# Shaping a nanobody against ribosomal protein bL21

The surface in question is a stretch of strands and adjoining loops on bL21, a protein of the bacterial large ribosomal subunit. The binder is a 116-residue nanobody, numbered sequentially along its chain rather than by an antibody scheme.

Target: MYAICNLKGHQVKVRPDETIKVQYRGDTKPGDIIVLDDILLLHNGKELKIGKPTVSAKVHAKVVEHGRDPKVIVFRKKKRTEYKKHKGHKQWFTLLHIEKIEAN

Starting nanobody: QVQLVESGGGLVRTGGSLRLSCAASGSISWLALFKWYRQAPGLQREWIATILDEEIPEYASSVEGRFTGSRENEETVYLYLNNLEPEDTAVYYCEVFFLRTRESYWGQGTQVTVSS

Co-folded model of the target and the binder:
Amino acid sequence: MYAICNLKGHQVKVRPDETIKVQYRGDTKPGDIIVLDDILLLHNGKELKIGKPTVSAKVHAKVVEHGRDPKVIVFRKKKRTEYKKHKGHKQWFTLLHIEKIEAN
Amino acid sequence: QVQLVESGGGLVRTGGSLRLSCAASGSISWLALFKWYRQAPGLQREWIATILDEEIPEYASSVEGRFTGSRENEETVYLYLNNLEPEDTAVYYCEVFFLRTRESYWGQGTQVTVSS
Repeated sequence: MYAICNLKGHQVKVRPDETIKVQYRGDTKPGDIIVLDDILLLHNGKELKIGKPTVSAKVHAKVVEHGRDPKVIVFRKKKRTEYKKHKGHKQWFTLLHIEKIEAN
Repeated sequence: QVQLVESGGGLVRTGGSLRLSCAASGSISWLALFKWYRQAPGLQREWIATILDEEIPEYASSVEGRFTGSRENEETVYLYLNNLEPEDTAVYYCEVFFLRTRESYWGQGTQVTVSS
């Protein structure tokens, strides 16, 4: 069983009991339960449902943590590595644990 | 813009086999659905298969057990036609359908002719 969700313009494939990395959701904290309802496709092991535009289903996800992608700017011009912070933006992310996919 | 090219059609005898292919040009993600259709002379276009990944080939009952679909990569799918019968004579079309945008692109079709 899996679903394809649209999360703020990004499509992600999700399965129950899976942890996925998504765009930062700063309005949440670890332990929160989020319901994802922008479901484009659901495959339940027997049947494929394609949204019109969405499938009548919900994905229950638990916020595990927020983090930052490591961003390292390596500058090799004198046999010595120097880190530069300009132009490099550290991107925040949220880890979601998929608790269940509820199909109607 | 996406262009699709079907190939592999031809003339075969009853009981024969063919492999159809559908190749897309341009960037296609694995999140695009490929569908196979066929159209016999004088009839409406008939859906026969949907292919996304290893877990989704889905088939119409008229071809289940005889036709097998597979996805080679993001841009290419195959349809294996086995145990062909004269009733399978049709132009076979490939469609790619993008889940997010709901846009579809179609190929020109490939002719399959099954002789008695």

The target's strands offer hydrophobic I4, L40, L41, L48 and I50, alongside Y2, N6, Q11, K13 and H43. Its loops contribute G9, R15, K46, E47, G51, K52 and P53.

Every structure and binding outcome here is a prediction, with no experiment behind it. Each mutant is compared with the parent, the best design so far, and all mutations are in the nanobody.

## 1. E55->R

Q: The claim is that E55->R makes a better binder than the parent. Agree or disagree?

A: Disagree; it is predicted to bind worse. The mutation reverses a charge in CDR2, but neither the starting design nor the mutant can be placed reliably on the target, so no contact explains the loss.

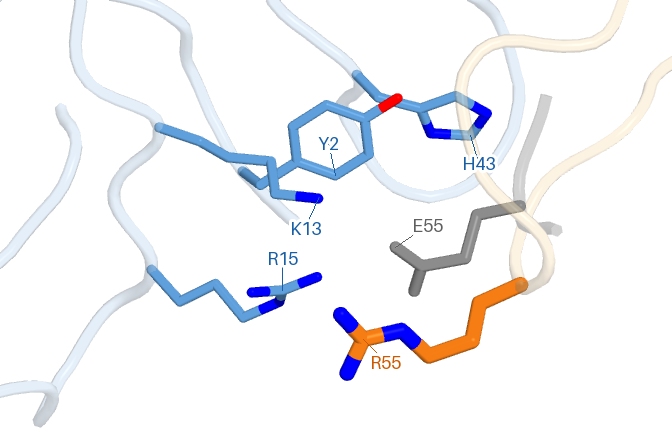
E55->R with target Y2, K13, R15 and H43; in close-ups the old side chain is gray, the new one orange and the target's residues blue. Only one of the repeated predictions is pictured each time, with dashes for its possible hydrogen bonds; a bond that most other predictions lack is treated as absent in the text.

## 2. E55->R and L99->A

Q: Would E55->R together with L99->A count as affinity maturation?

A: No, predicted affinity erodes. The CDR2 charge reversal now comes with a shortened hydrophobic side chain in CDR3, again without a trustworthy pose. Since E55->R fares worse alone, we cannot tell what the alanine contributes.

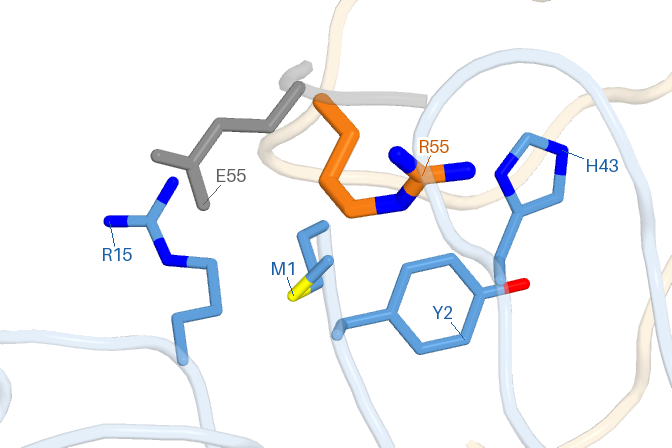
E55->R with target M1, Y2, R15 and H43, the old binder laid onto the new pose.

## 3. D53->E

Q: Does D53->E disrupt association with the target?

A: No, modelled association is essentially unaffected. This CDR2 residue keeps its negative charge and grows by one carbon. The change is mild, though the binding geometry remains too uncertain to interpret.

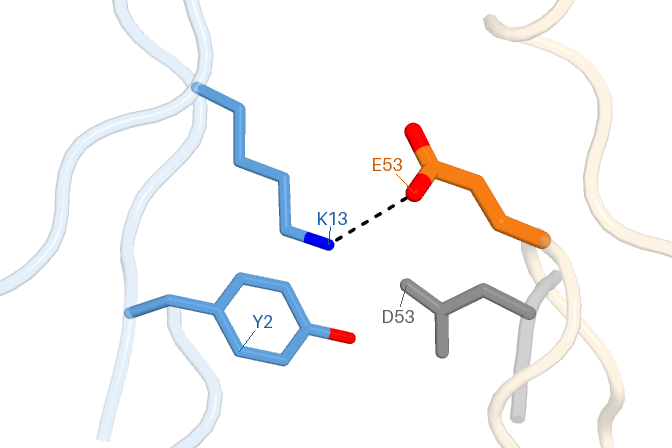
D53->E with target Y2 and K13.

## 4. R102->K

Q: Consider R102->K. Does it raise, lower or preserve binding?

A: It preserves predicted binding. Lysine keeps a long, positive side chain in CDR3. With neither design convincingly docked, the tie says little about what this position touches.

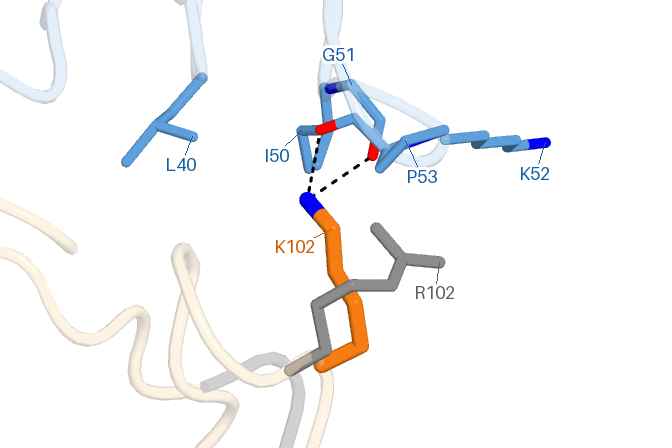
R102->K with target L40, I50, G51, K52 and P53.

## 5. F97->G

Q: Can the F97->G mutant out-bind the parent?

A: No, it is predicted to fall short. Glycine removes an aromatic ring from CDR3 and frees the backbone. That might loosen the loop, but there are no dependable contacts to check the idea against.

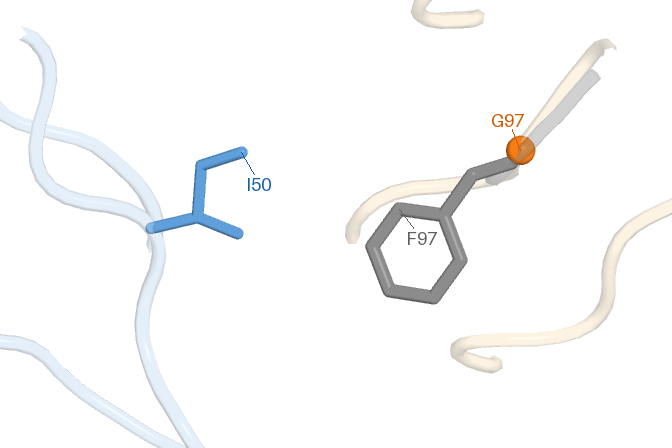
F97->G with target I50.

## 6. L99->W

Q: Would L99->W hurt the binder's grip?

A: Yes, it is expected to weaken it. Tryptophan keeps this CDR3 position hydrophobic but is much bulkier. A poor fit is conceivable, although the pose is still unresolved. The starting design remains the parent.

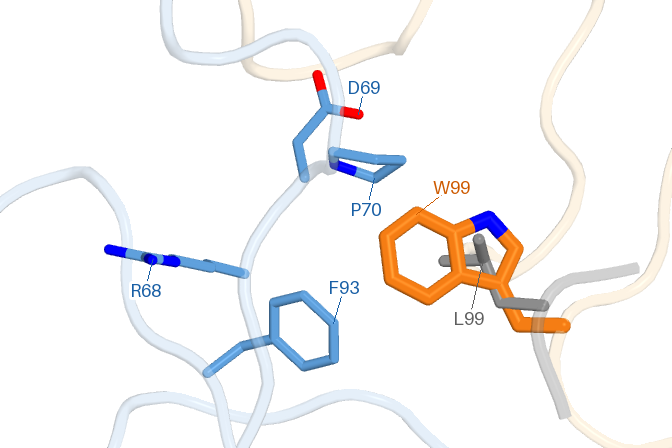
L99->W with target R68, D69, P70 and F93, the old binder laid onto the new pose.

## 7. W30->R and R100->L

Q: Suppose someone claims that W30->R with R100->L improves on the parent. Do you agree?

A: Agree, it is predicted to bind better, and a credible pose appears. In CDR3, L100 rests against target N6, Q11 and L40, while R30 in CDR1 makes no consistent contact. Leucine plausibly suits the target's L40 and the carbon stems of its polar neighbours better than a charged arginine does. Neither mutation is tested alone, however, so they share the credit, and both go forward in the new parent.

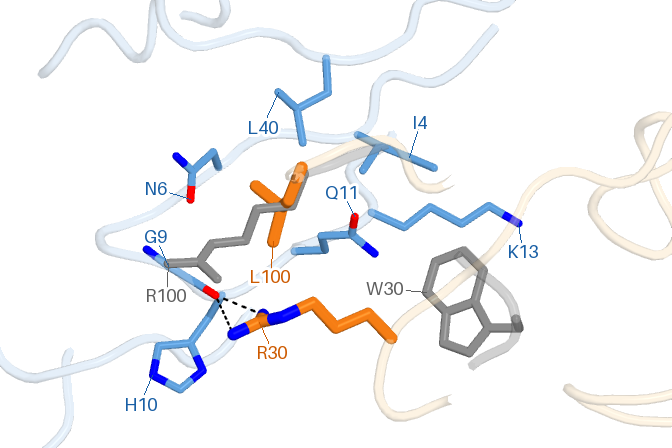
R100->L and W30->R with target I4, N6, G9, H10, Q11, K13 and L40.

## 8. F97->Y

Q: Is F97->Y an affinity-maturing change?

A: No, computed affinity stays about flat. Either ring at this CDR3 position only grazes target I50, so the added hydroxyl has no evident partner. The binder's R102 loses its hydrogen bond to the backbone of target G51, with no clear overall cost here. The parent keeps F97.

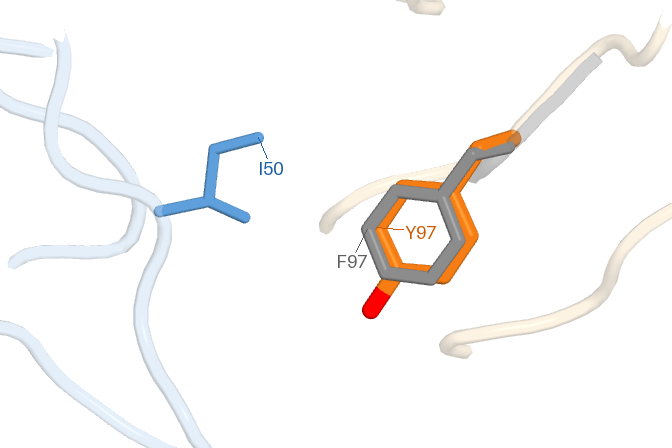
F97->Y with target I50.

## 9. R102->N

Q: Does R102->N disrupt the complex?

A: Yes, predicted association is severely disrupted. In the parent, this CDR3 arginine hydrogen-bonds to the backbone of target G51 and lies against P53. With asparagine, the whole pose becomes uncertain. Asparagine can also donate hydrogen bonds, so reach or charge is probably what it lacks, which would fit the earlier tie with lysine.

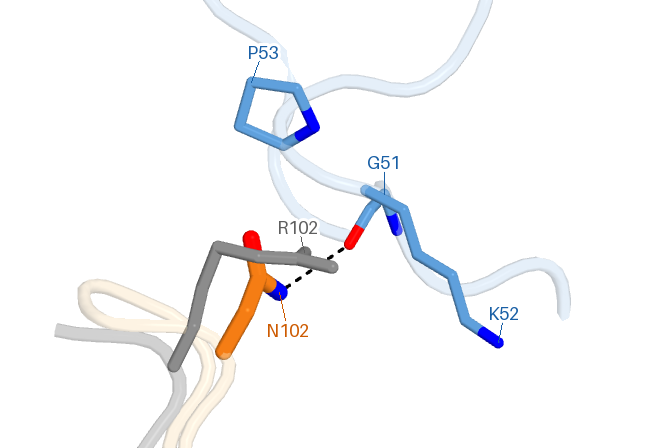
R102->N with target G51, K52 and P53.

## 10. S29->D

Q: Take S29->D. Does binding rise, fall or hold?

A: Predicted binding rises. Serine at this CDR1 position has no lasting contact, whereas aspartate brushes target Q11, whose amide can donate a hydrogen bond to a carboxylate. The binder's D53 also comes to rest against target Y2, so some of the gain may be indirect. This mutant becomes the parent.

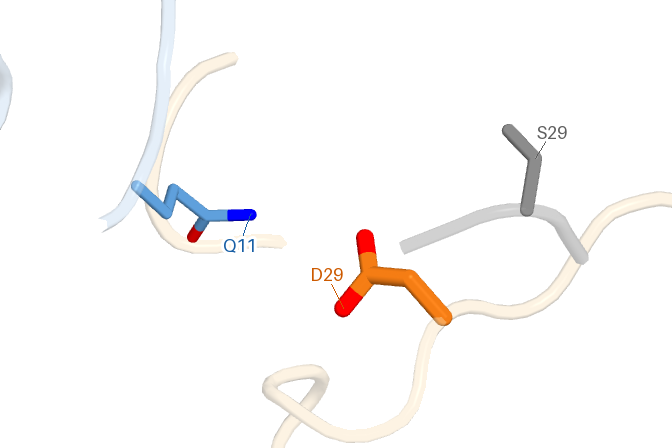
S29->D with target Q11, the old binder laid onto the new pose.

## 11. F97->Y

Q: On this parent, can F97->Y deliver the stronger binder?

A: No, it falls short in the prediction. F97 in CDR3 now sits firmly against target I50, while tyrosine only skims I50 and G51. The hydrogen bond from binder R102 to target G51 disappears again. Perhaps the same mutation costs more this time because there is a closer hydrophobic contact to lose.

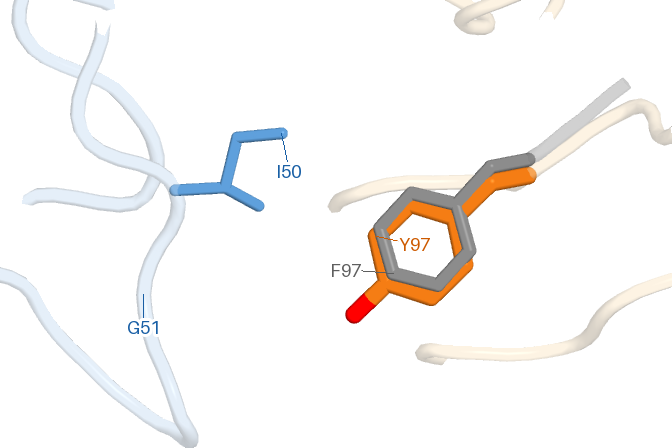
F97->Y with target I50 and G51.

## 12. T50->S and R102->G

Q: Would T50->S with R102->G hurt the binder's hold?

A: Yes, predicted binding weakens sharply, and no reliable pose remains. T50 in CDR2 has only a glancing contact with target L48 to give up. R102 in CDR3 bonds to the target's G51 backbone and leans on K52 and P53, which glycine has no side chain to do. After the asparagine result, losing arginine is the likelier cause, though this pair cannot prove it.

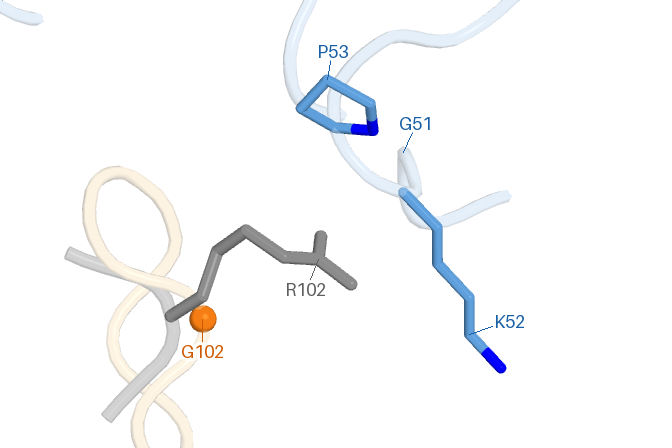
R102->G with target G51, K52 and P53.

## 13. L31->F

Q: Here is a claim: the L31->F mutant binds better than the parent. True or false?

A: True, according to the prediction. Leucine in CDR1 contacts target I4 and Q11; phenylalanine keeps those contacts and reaches K13 too. The broader ring probably covers more of the strand surface, including the lysine's hydrocarbon stem. F31 is carried into the new parent.

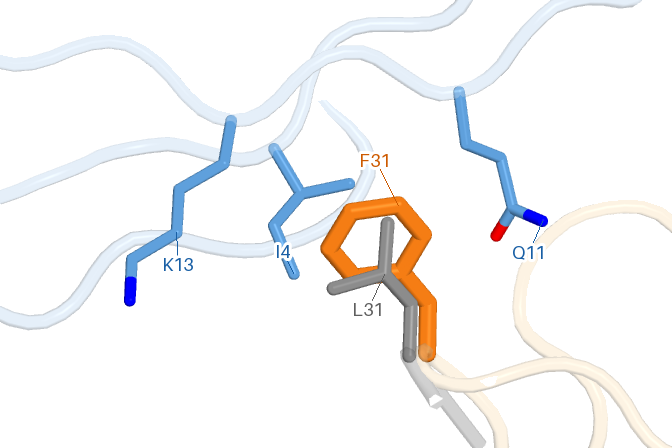
L31->F with target I4, Q11 and K13.

## 14. E55->R

Q: Would E55->R mature the affinity of the current parent?

A: No, it erodes predicted affinity, and this time the contacts suggest why. E55 in CDR2 lies against target Y2 and forms a salt bridge with R15. Arginine instead brings positive charge close to target K13 and R15, presumably trading attraction for repulsion. Nearby, binder D53 loses its hydrogen bond to target Y2, and binder I56 slips off target L48.

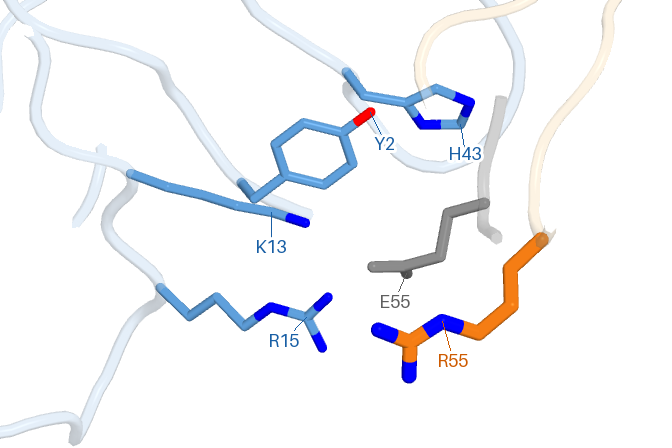
E55->R with target Y2, K13, R15 and H43.

## 15. L33->E

Q: Does L33->E interfere with association?

A: Yes, modelled association suffers badly. L33 in CDR1 nestles against target L41 and I50, and the glutamate mutant has no convincing pose. Burying a carboxylate between hydrocarbon side chains would strip away its water and offer nothing in return, a likely reason for so large a loss.

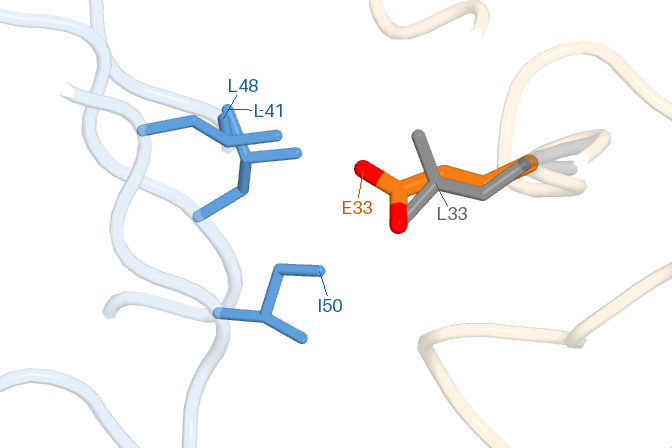
L33->E with target L41, L48 and I50, the mutant laid onto the earlier design's pose.

## 16. D29->A and I56->F

Q: Consider D29->A with I56->F. Is binding raised, lowered or preserved?

A: It is predicted to be lowered greatly. In CDR1, D29 hydrogen-bonds to target Q11 in this parent, and alanine loses touch. In CDR2, I56 fits among target Y2, L41, H43 and L48. F56 keeps Y2 and H43, adding a backbone hydrogen bond to H43, but leaves both leucines.

Binder L52 moves against target Y2, I4 and L41, while binder D53 loses its hydrogen bond to Y2. The new contacts evidently do not compensate, and we cannot divide the blame between the mutations.

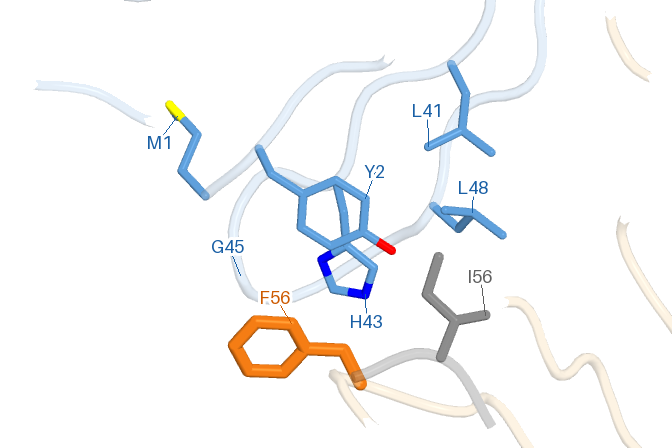
I56->F with target M1, Y2, L41, H43, G45 and L48.

## 17. F31->Y

Q: Can the F31->Y mutant bind more tightly than the parent?

A: No, the prediction is a tie. Both rings at this CDR1 position cover target I4, Q11 and K13, suggesting that the ring matters and the hydroxyl adds little. Binder E58 stops resting against target L48, without an apparent penalty. F31 stays.

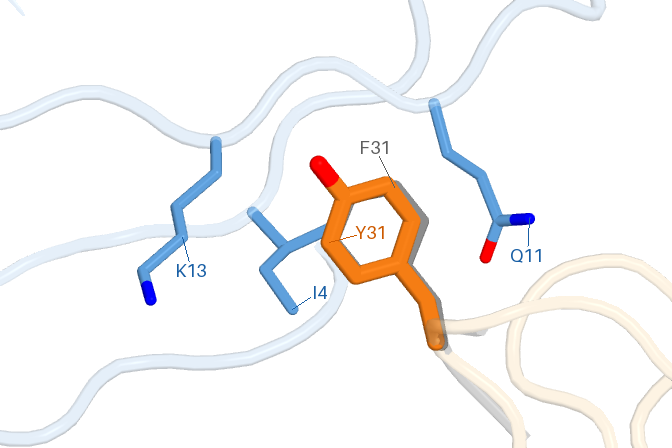
F31->Y with target I4, Q11 and K13.

## 18. T50->M and L99->I

Q: Would T50->M with L99->I loosen the binder's grip?

A: No, binding is expected to hold steady. The longer M50 in CDR2 makes fuller contact with target L48, and I99 in CDR3 meets target I4, L40 and L41 just as leucine does. Binder L52 also gains contact with target Y2 and I4.

Against that, binder R30 approaches the like charge of target K13, binder L33 leaves target L41, and the binder's D53 hydrogen bond and I56 contact with target Y2 vanish. Gains and losses may cancel, and the parent is retained.

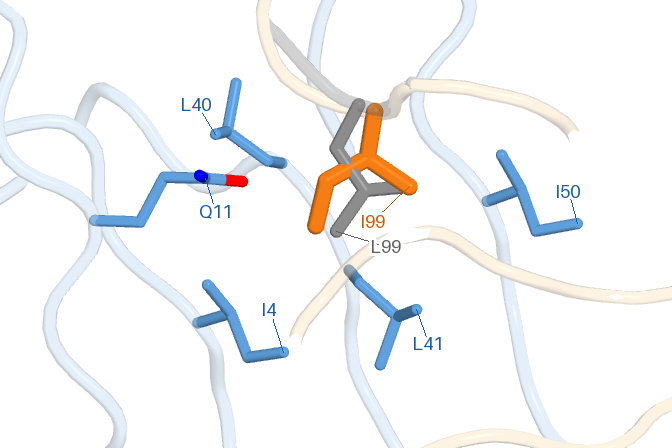
L99->I with target I4, Q11, L40, L41 and I50.

## What the target wants

The best design is mutant 13, carrying S29->D, W30->R, L31->F and R100->L. It is predicted to bind far better than the start, with moderate confidence in the modelled interface.

Final nanobody: QVQLVESGGGLVRTGGSLRLSCAASGSIDRFALFKWYRQAPGLQREWIATILDEEIPEYASSVEGRFTGSRENEETVYLYLNNLEPEDTAVYYCEVFFLLTRESYWGQGTQVTVSS

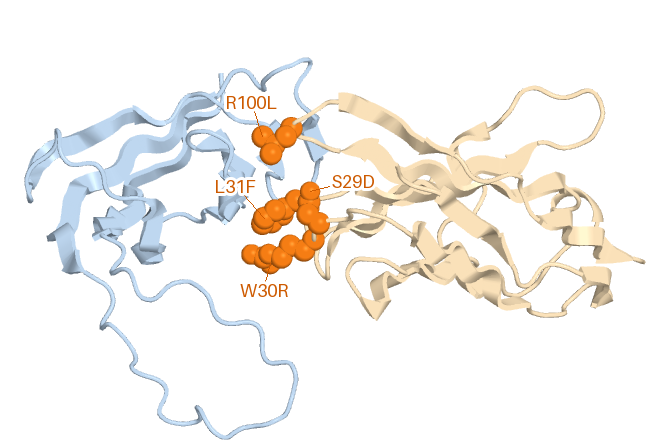
The final complex, with the target pale blue, the binder pale orange and side chains that differ from the start as orange spheres.

The predictions favor a hydrophobic centre. Binder L33, I56, L99 and L100 together cover target I4, L40, L41, L48 and I50, and an aromatic ring at binder position 31 spans target I4, Q11 and K13.

Around that centre, they favor matched polar partners. Binder D29 hydrogen-bonds to target Q11, while the acids D53 and E55 flank target Y2 and pair with target K13 and R15, respectively. Binder E58 bonds to the target's L48 backbone, and the long, basic R102 reaches the backbone of target G51.

They argue against an acid at binder position 33, a positive charge at 55 and a short side chain at 102. Tryptophan at 99 and glycine or tyrosine at 97 bring no predicted benefit and can cost binding, so leucine and phenylalanine remain the favored choices there.